# Editing a minibinder against a halobacterial nucleotidyltransferase domain protein

The target is a polymerase beta nucleotidyltransferase domain-containing protein from Halobacteria: MDPDDEWGRLRSALSNTLSDDPEIDFAVVFGSRVSGTARSSSDIDLAVKFSDDLSSTEQFRKRCFLSGDLQRDDAPFVDVSDIESLPPDVAHEAVNGEFLCGDERTFDTFRERVEARFEAQRDERRQHQRDVIDRIAERGLHG

The starting design is a minibinder of 64 residues: EIELFKKTPRGRWVLRIFRKFVPSPSDITPERIRIGQEAAQKRAGLNISLERIREVFREIVAQQ

The site centres on a target helix bearing Phe60, Cys64 and Phe65 among the charged Arg61, Arg63 and Asp69. A loop from Gln71 to Phe77, a strand from Asp79 to Ser81 and the more isolated loop residue Asp43 complete the target's side. The binder meets this surface with its second and third helices.

All structures and outcomes here come from computation, with no affinity measured. Each variant edits the binder and is compared with the incumbent, the best design so far.

## Arg43Tyr

Binder Arg43, in the third helix, forms a salt bridge with target Asp69, lies against Phe65 and Gly68, and hydrogen bonds to the Phe65 backbone. What happens with tyrosine here?

Result: Predicted affinity rises, and this variant becomes the incumbent. Tyrosine keeps the backbone bond, rests against all three target residues and hydrogen bonds to Asp69, which also gains a salt bridge with binder Lys42. The ring probably covers this patch better while preserving polar contacts.

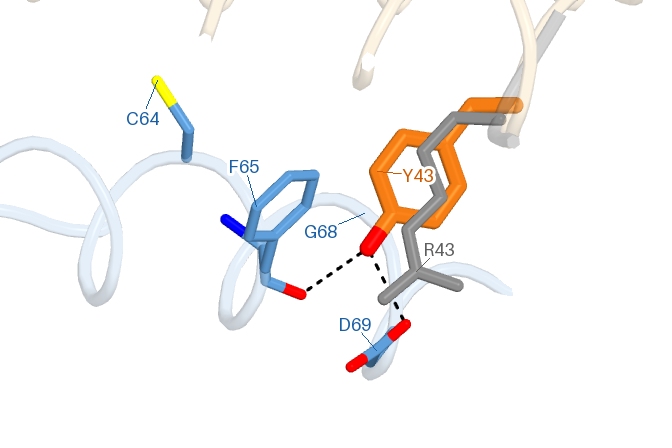
Arg43Tyr is shown with the old side chain in gray, the new one in orange and target Cys64, Phe65, Gly68 and Asp69 in blue. Here and below, any dashes link polar atoms that lie close in one sampled model; a bond that most other predictions lack is treated as absent in the text.

## Ala39Lys

Ala39, in the binder's third helix, only grazes target Phe65. How does lysine fare in its place?

Result: Predicted binding is far weaker, so alanine stays. The variant cannot be placed reliably on the target, leaving its contacts unknown. One possible cause is the cost of forcing a long, charged side chain against a nonpolar patch.

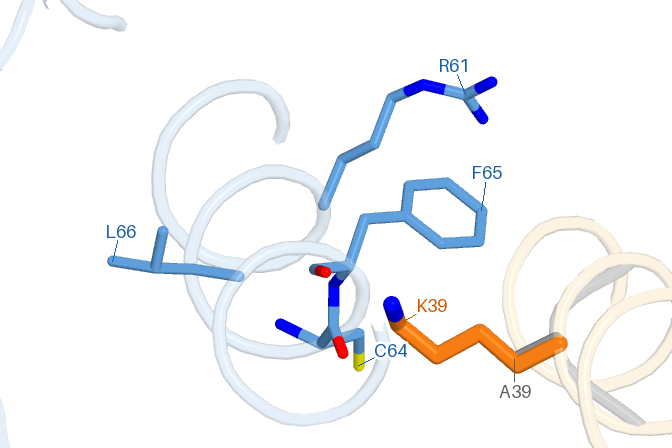
Ala39Lys is laid onto the earlier design's pose, beside target Arg61, Cys64, Phe65 and Leu66.

## Arg10Phe

In the binder's second helix, Arg10 makes a salt bridge with Asp73 of the target loop. What does a change to phenylalanine do?

Result: Predicted affinity falls, and the edit is dropped. The ring hardly reaches target Asp73 and cannot pair with its charge, which likely explains the loss.

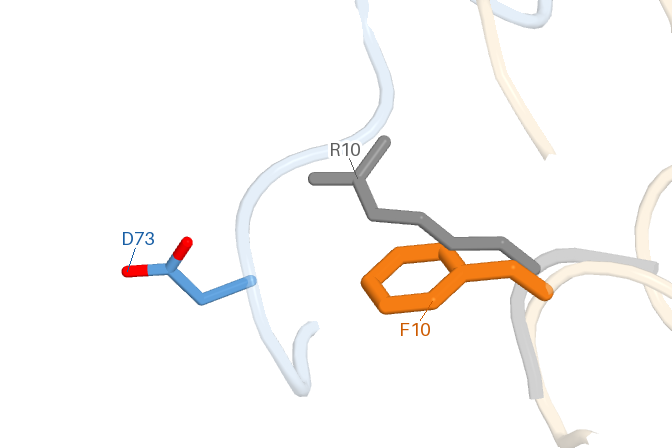
Arg10Phe appears beside target Asp73.

## Ala39Leu

Binder Ala39 still has only marginal contact with target Phe65. What follows when it becomes leucine?

Result: Predicted binding is stronger, and Leu39 joins Tyr43 in the incumbent. Leucine nestles against target Cys64 and Phe65, although binder Lys20 and Val22 lose some packing elsewhere. It seems to fill space that alanine leaves open, without the charge that lysine brings.

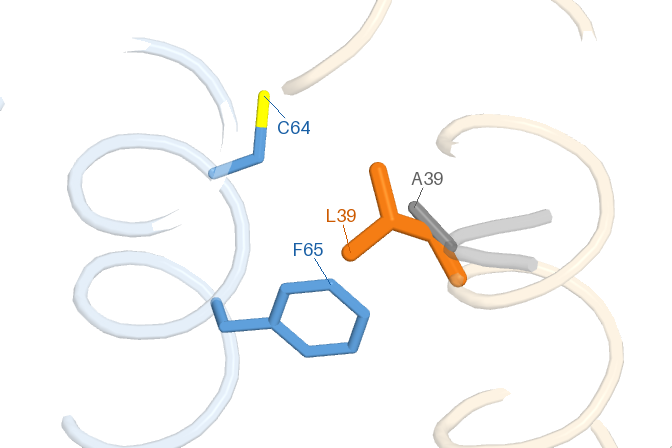
Ala39Leu is drawn with target Cys64 and Phe65.

## Glu38Gln

Glu38, in the binder's third helix, forms a salt bridge with target Arg61. How does neutral glutamine compare?

Result: Predicted affinity is about the same, and the incumbent stands. Glutamine only brushes target Arg61 and Phe65. The salt bridge apparently adds little, as is common for charge pairs that water can reach.

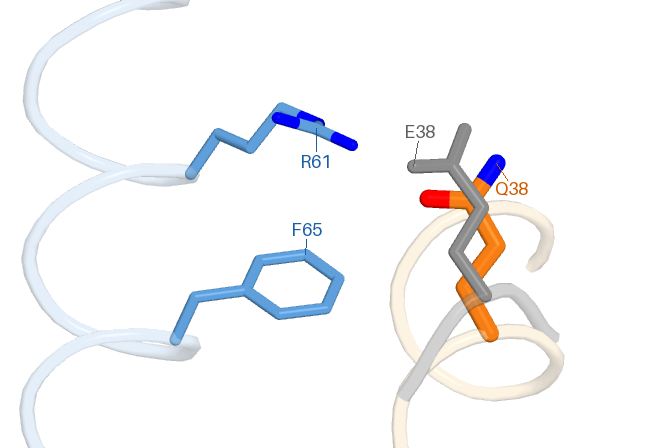
Glu38Gln is shown near target Arg61 and Phe65.

## Arg16His

Binder Arg16, in the second helix, pairs its charge with target Asp43 and leans on Phe77. What is the effect of histidine?

Result: The variant has weaker predicted binding and is set aside. Histidine still touches target Phe77 and hydrogen bonds to Asp79, but the Asp43 salt bridge disappears. Binder Ile17 also leaves target Cys64, and binder Lys20 loses its bond to target Ser81. The new bond seems too little compensation.

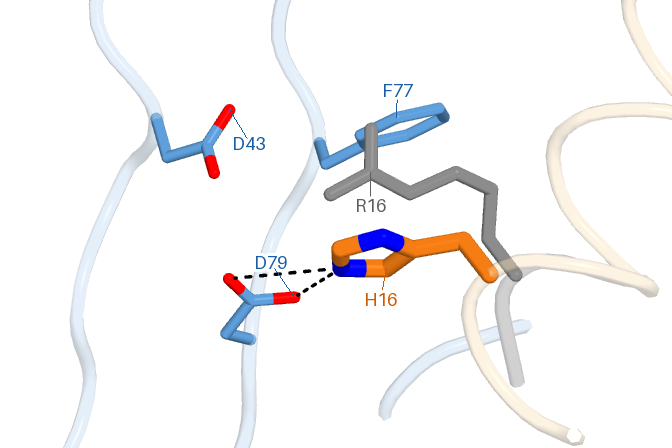
Arg16His appears with target Asp43, Phe77 and Asp79.

## Tyr43Phe

Binder Tyr43 covers target Phe65, Gly68 and Asp69, hydrogen bonding to Asp69 and the Phe65 backbone. What happens with phenylalanine, the same ring without a hydroxyl?

Result: Predicted binding is essentially unchanged, and tyrosine stays. Phenylalanine lies against the same residues with neither hydrogen bond, suggesting that the ring supplies most of this position's value.

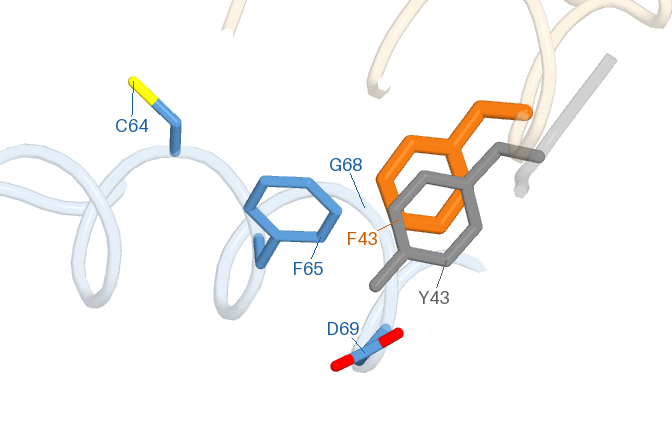
Tyr43Phe is drawn against target Cys64, Phe65, Gly68 and Asp69.

## Arg10His

In the current incumbent, binder Arg10 makes only glancing contact with target Asp73. How does histidine do here?

Result: Predicted affinity holds about level, so Arg10 remains. Histidine hydrogen bonds to target Asp73, while binder Tyr43 loses its packing against target Asp69. Taken with the phenylalanine variant, this suggests that polarity matters more here than a full positive charge.

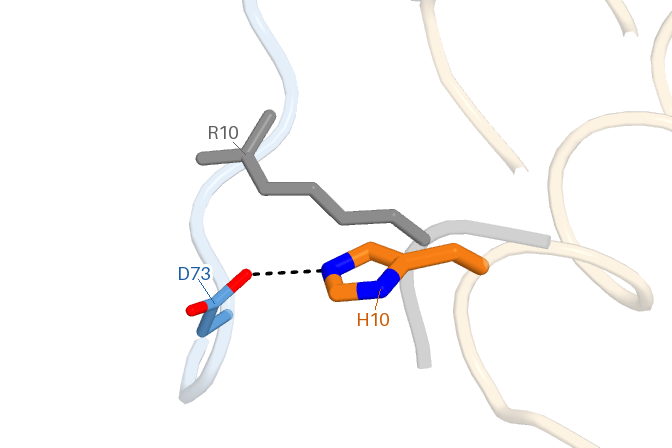
Arg10His is shown next to target Asp73.

## Arg16Leu

Binder Arg16 has both a salt bridge to target Asp43 and contact with Phe77. What does leucine change?

Result: Predicted affinity falls, and arginine is retained. Leucine keeps only the contact with target Phe77. Both histidine and leucine give up the Asp43 salt bridge, pointing to that charge pair as the likely advantage of arginine.

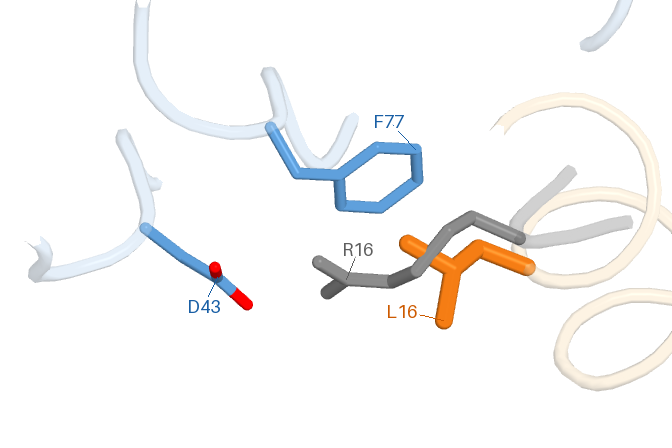
Arg16Leu appears beside target Asp43 and Phe77.

## Phe21Trp

Phe21, in the binder's second helix, sits against target Phe60, Arg63 and Cys64. How does the larger tryptophan fare?

Result: Predicted affinity falls sharply, leaving the incumbent in place. Tryptophan touches target Phe60 and Cys64 but not Arg63, and binder Ile17 and Leu39 both lose contact with Cys64. The extra bulk probably props its neighbours away from the target helix.

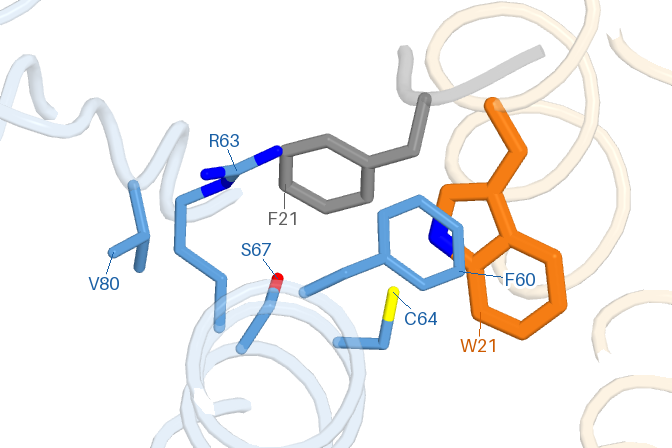
Phe21Trp is drawn among target Phe60, Arg63, Cys64, Ser67 and Val80.

## Leu39Gly

Binder Leu39 rests on target Cys64 and Phe65. What comes of replacing it with glycine?

Result: Predicted binding is weaker, so leucine stays. Glycine scarcely meets target Phe65, and binder Lys42 loses contact with that ring while binder Glu38 gains it. Lost nonpolar packing is the likely cause, and glycine may also loosen the helix.

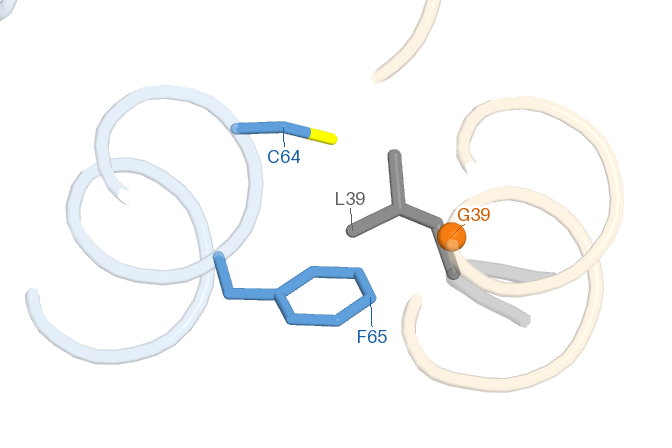
Leu39Gly is shown with target Cys64 and Phe65.

## Ile35Gln

Ile35, in the binder's third helix, lies against target Phe60 and Arg61. What does glutamine do in this spot?

Result: Predicted affinity falls, and the edit is not kept. Glutamine only skims target Phe60, Arg61 and Phe65, and binder Lys20 and Phe21 each lose some packing. A branched, nonpolar side chain appears to fit this surface better than a flexible amide.

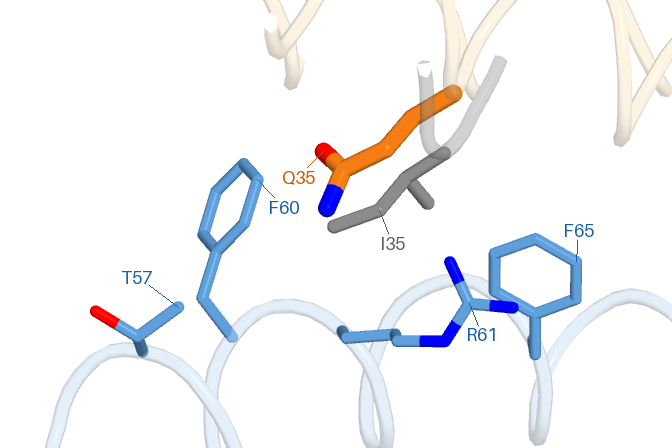
Ile35Gln appears with target Thr57, Phe60, Arg61 and Phe65.

## Arg32Lys

Binder Arg32, in the third helix, rests on target Phe60, close to the like charge of target Arg63. How does lysine compare?

Result: Predicted binding weakens, and Arg32 stays. Lysine still meets target Phe60 and is no longer close to Arg63, so the contacts do not explain the decline.

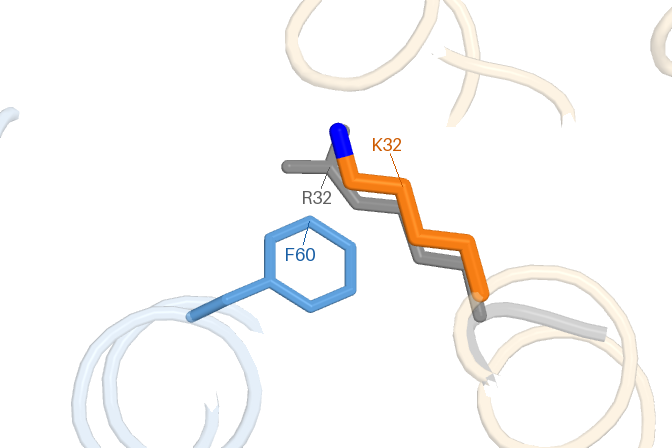
Arg32Lys is drawn beside target Phe60.

## Arg32Trp

Binder Arg32 still lies on target Phe60 and near Arg63. What if it becomes an uncharged, aromatic tryptophan?

Result: Here too predicted affinity falls, and the incumbent is unchanged. Tryptophan keeps the contact with target Phe60 and removes the like-charge pairing, again leaving no clear cause. Arginine may offer a combination of reach and shape that neither replacement matches.

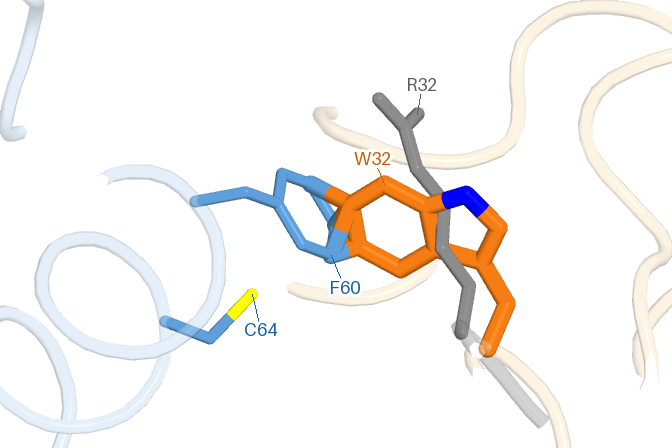
Arg32Trp is shown with target Phe60 and Cys64.

## Tyr43Glu

Binder Tyr43 spans target Phe65, Gly68 and Asp69 with packing and hydrogen bonds. What is the effect of glutamate?

Result: Predicted binding is weaker, and tyrosine is kept. Glutamate touches only target Gly68. Since phenylalanine is tolerated here, the missing ring is a likely cause, perhaps along with repulsion from target Asp69.

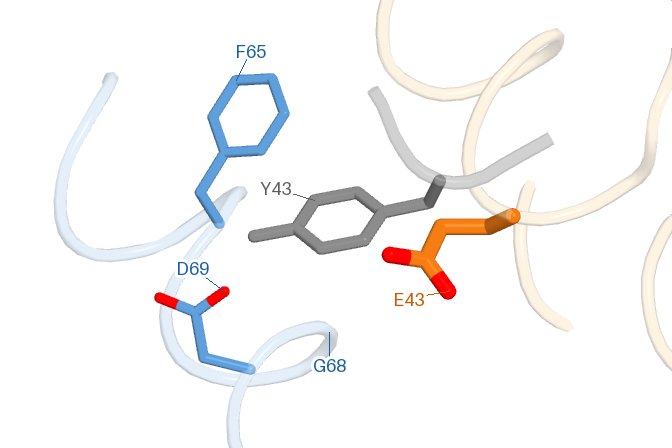
Tyr43Glu appears against target Phe65, Gly68 and Asp69.

## Trp13Arg

Trp13, in the binder's second helix, lies along the target loop at Gln71, Arg72 and Asp73. What happens with arginine in its place?

Result: Predicted affinity rises sharply, making this variant the incumbent. Arginine fits against target Gln71 and Phe77 and hydrogen bonds to Gln71 and the backbone of Arg72 and Ala75. Packing also shifts around target Cys64, which gains binder Ile35 and loses binder Ile17. Loops often expose backbone carbonyls, and arginine's several hydrogen bond donors probably satisfy them better than tryptophan can.

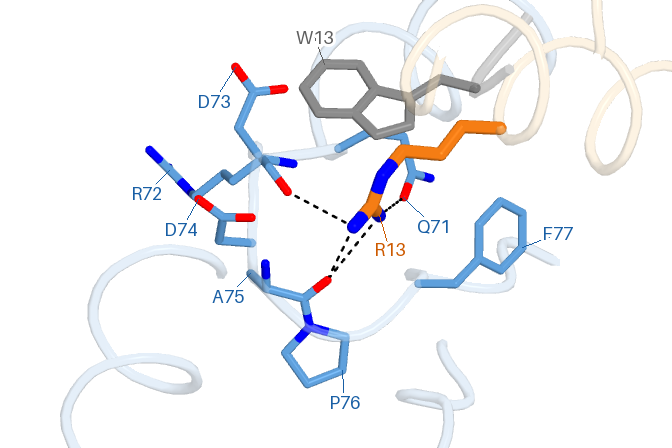
Trp13Arg is drawn with the target loop from Gln71 to Phe77.

## Ile17Asn

Binder Ile17, in the second helix, now sits against target Ser67 and Phe77. How does asparagine fare?

Result: Predicted binding is weaker, so isoleucine remains. Asparagine trades that packing for hydrogen bonds to target Arg63 and the Cys64 backbone. Binder Arg13 gains a salt bridge with target Asp73 but loses its bond to Gln71. The new polar contacts apparently do not repay the lost nonpolar fit.

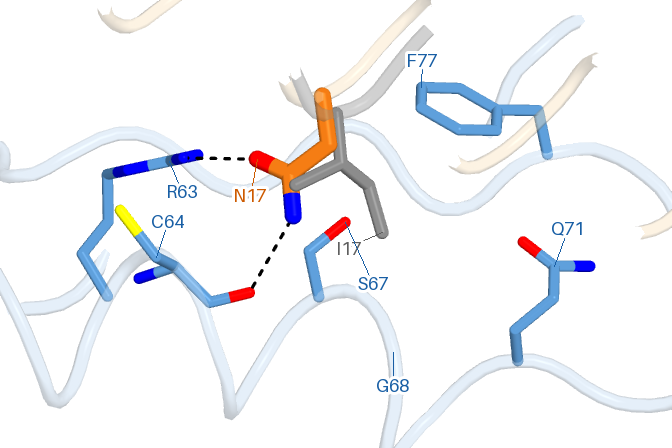
Ile17Asn is shown among target Arg63, Cys64, Ser67, Gly68, Gln71 and Phe77.

## Glu38Asp

Binder Glu38 forms a salt bridge with target Arg61 and now also touches Phe65. What does the shorter aspartate change?

Result: There is little change in predicted affinity, and Glu38 stays. Aspartate keeps both contacts. Together with the glutamine variant, this suggests a tolerant position.

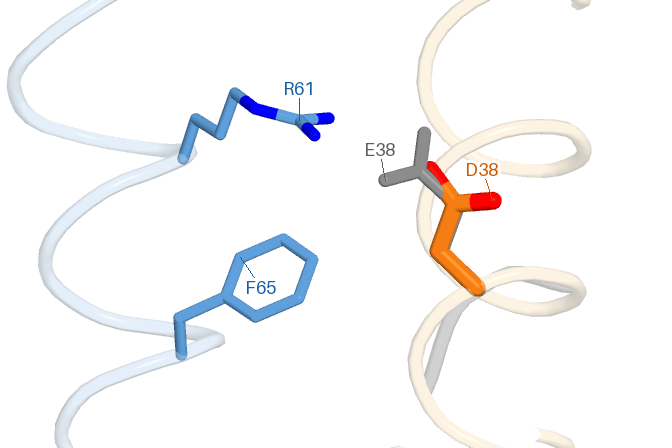
Glu38Asp appears beside target Arg61 and Phe65.

## The final design

The best design overall carries Arg43Tyr, Ala39Leu and Trp13Arg. Its interface is modelled with confidence, and its predicted binding is far stronger than that of the start.

Its sequence is: EIELFKKTPRGRRVLRIFRKFVPSPSDITPERIRIGQELAQKYAGLNISLERIREVFREIVAQQ

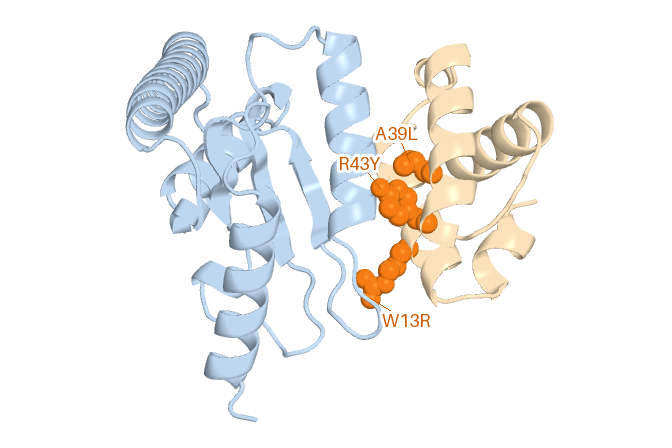
The whole final complex is shown with the target in pale blue, the binder in pale orange and the side chains that differ from the start as orange spheres.

## What this target wants from a binder

Along the target helix, the predictions favor nonpolar side chains of well-matched size. Binder Phe21, Ile35 and Leu39 cover the patch formed by target Phe60, Cys64 and Phe65. An aromatic ring at binder position 43, either tyrosine or phenylalanine, extends that cover to target Gly68 and Asp69, while binder Ile17 fits against target Ser67 and Phe77.

Toward the target loops, the predictions favor arginine: at binder position 13 to hydrogen bond with the loop backbone, and at 16 to pair with target Asp43. Arginine is also preferred at binder position 32, for unclear reasons. There is more freedom at binder position 10, which accepts arginine or histidine, and at 38, which accepts glutamate, aspartate or glutamine.

The binder edits that cost the most predicted affinity are lysine at 39 and tryptophan at 21. The predictions also disfavor glycine at 39, amides at 17 and 35, glutamate at 43, phenylalanine at 10 and giving up the salt bridge at 16.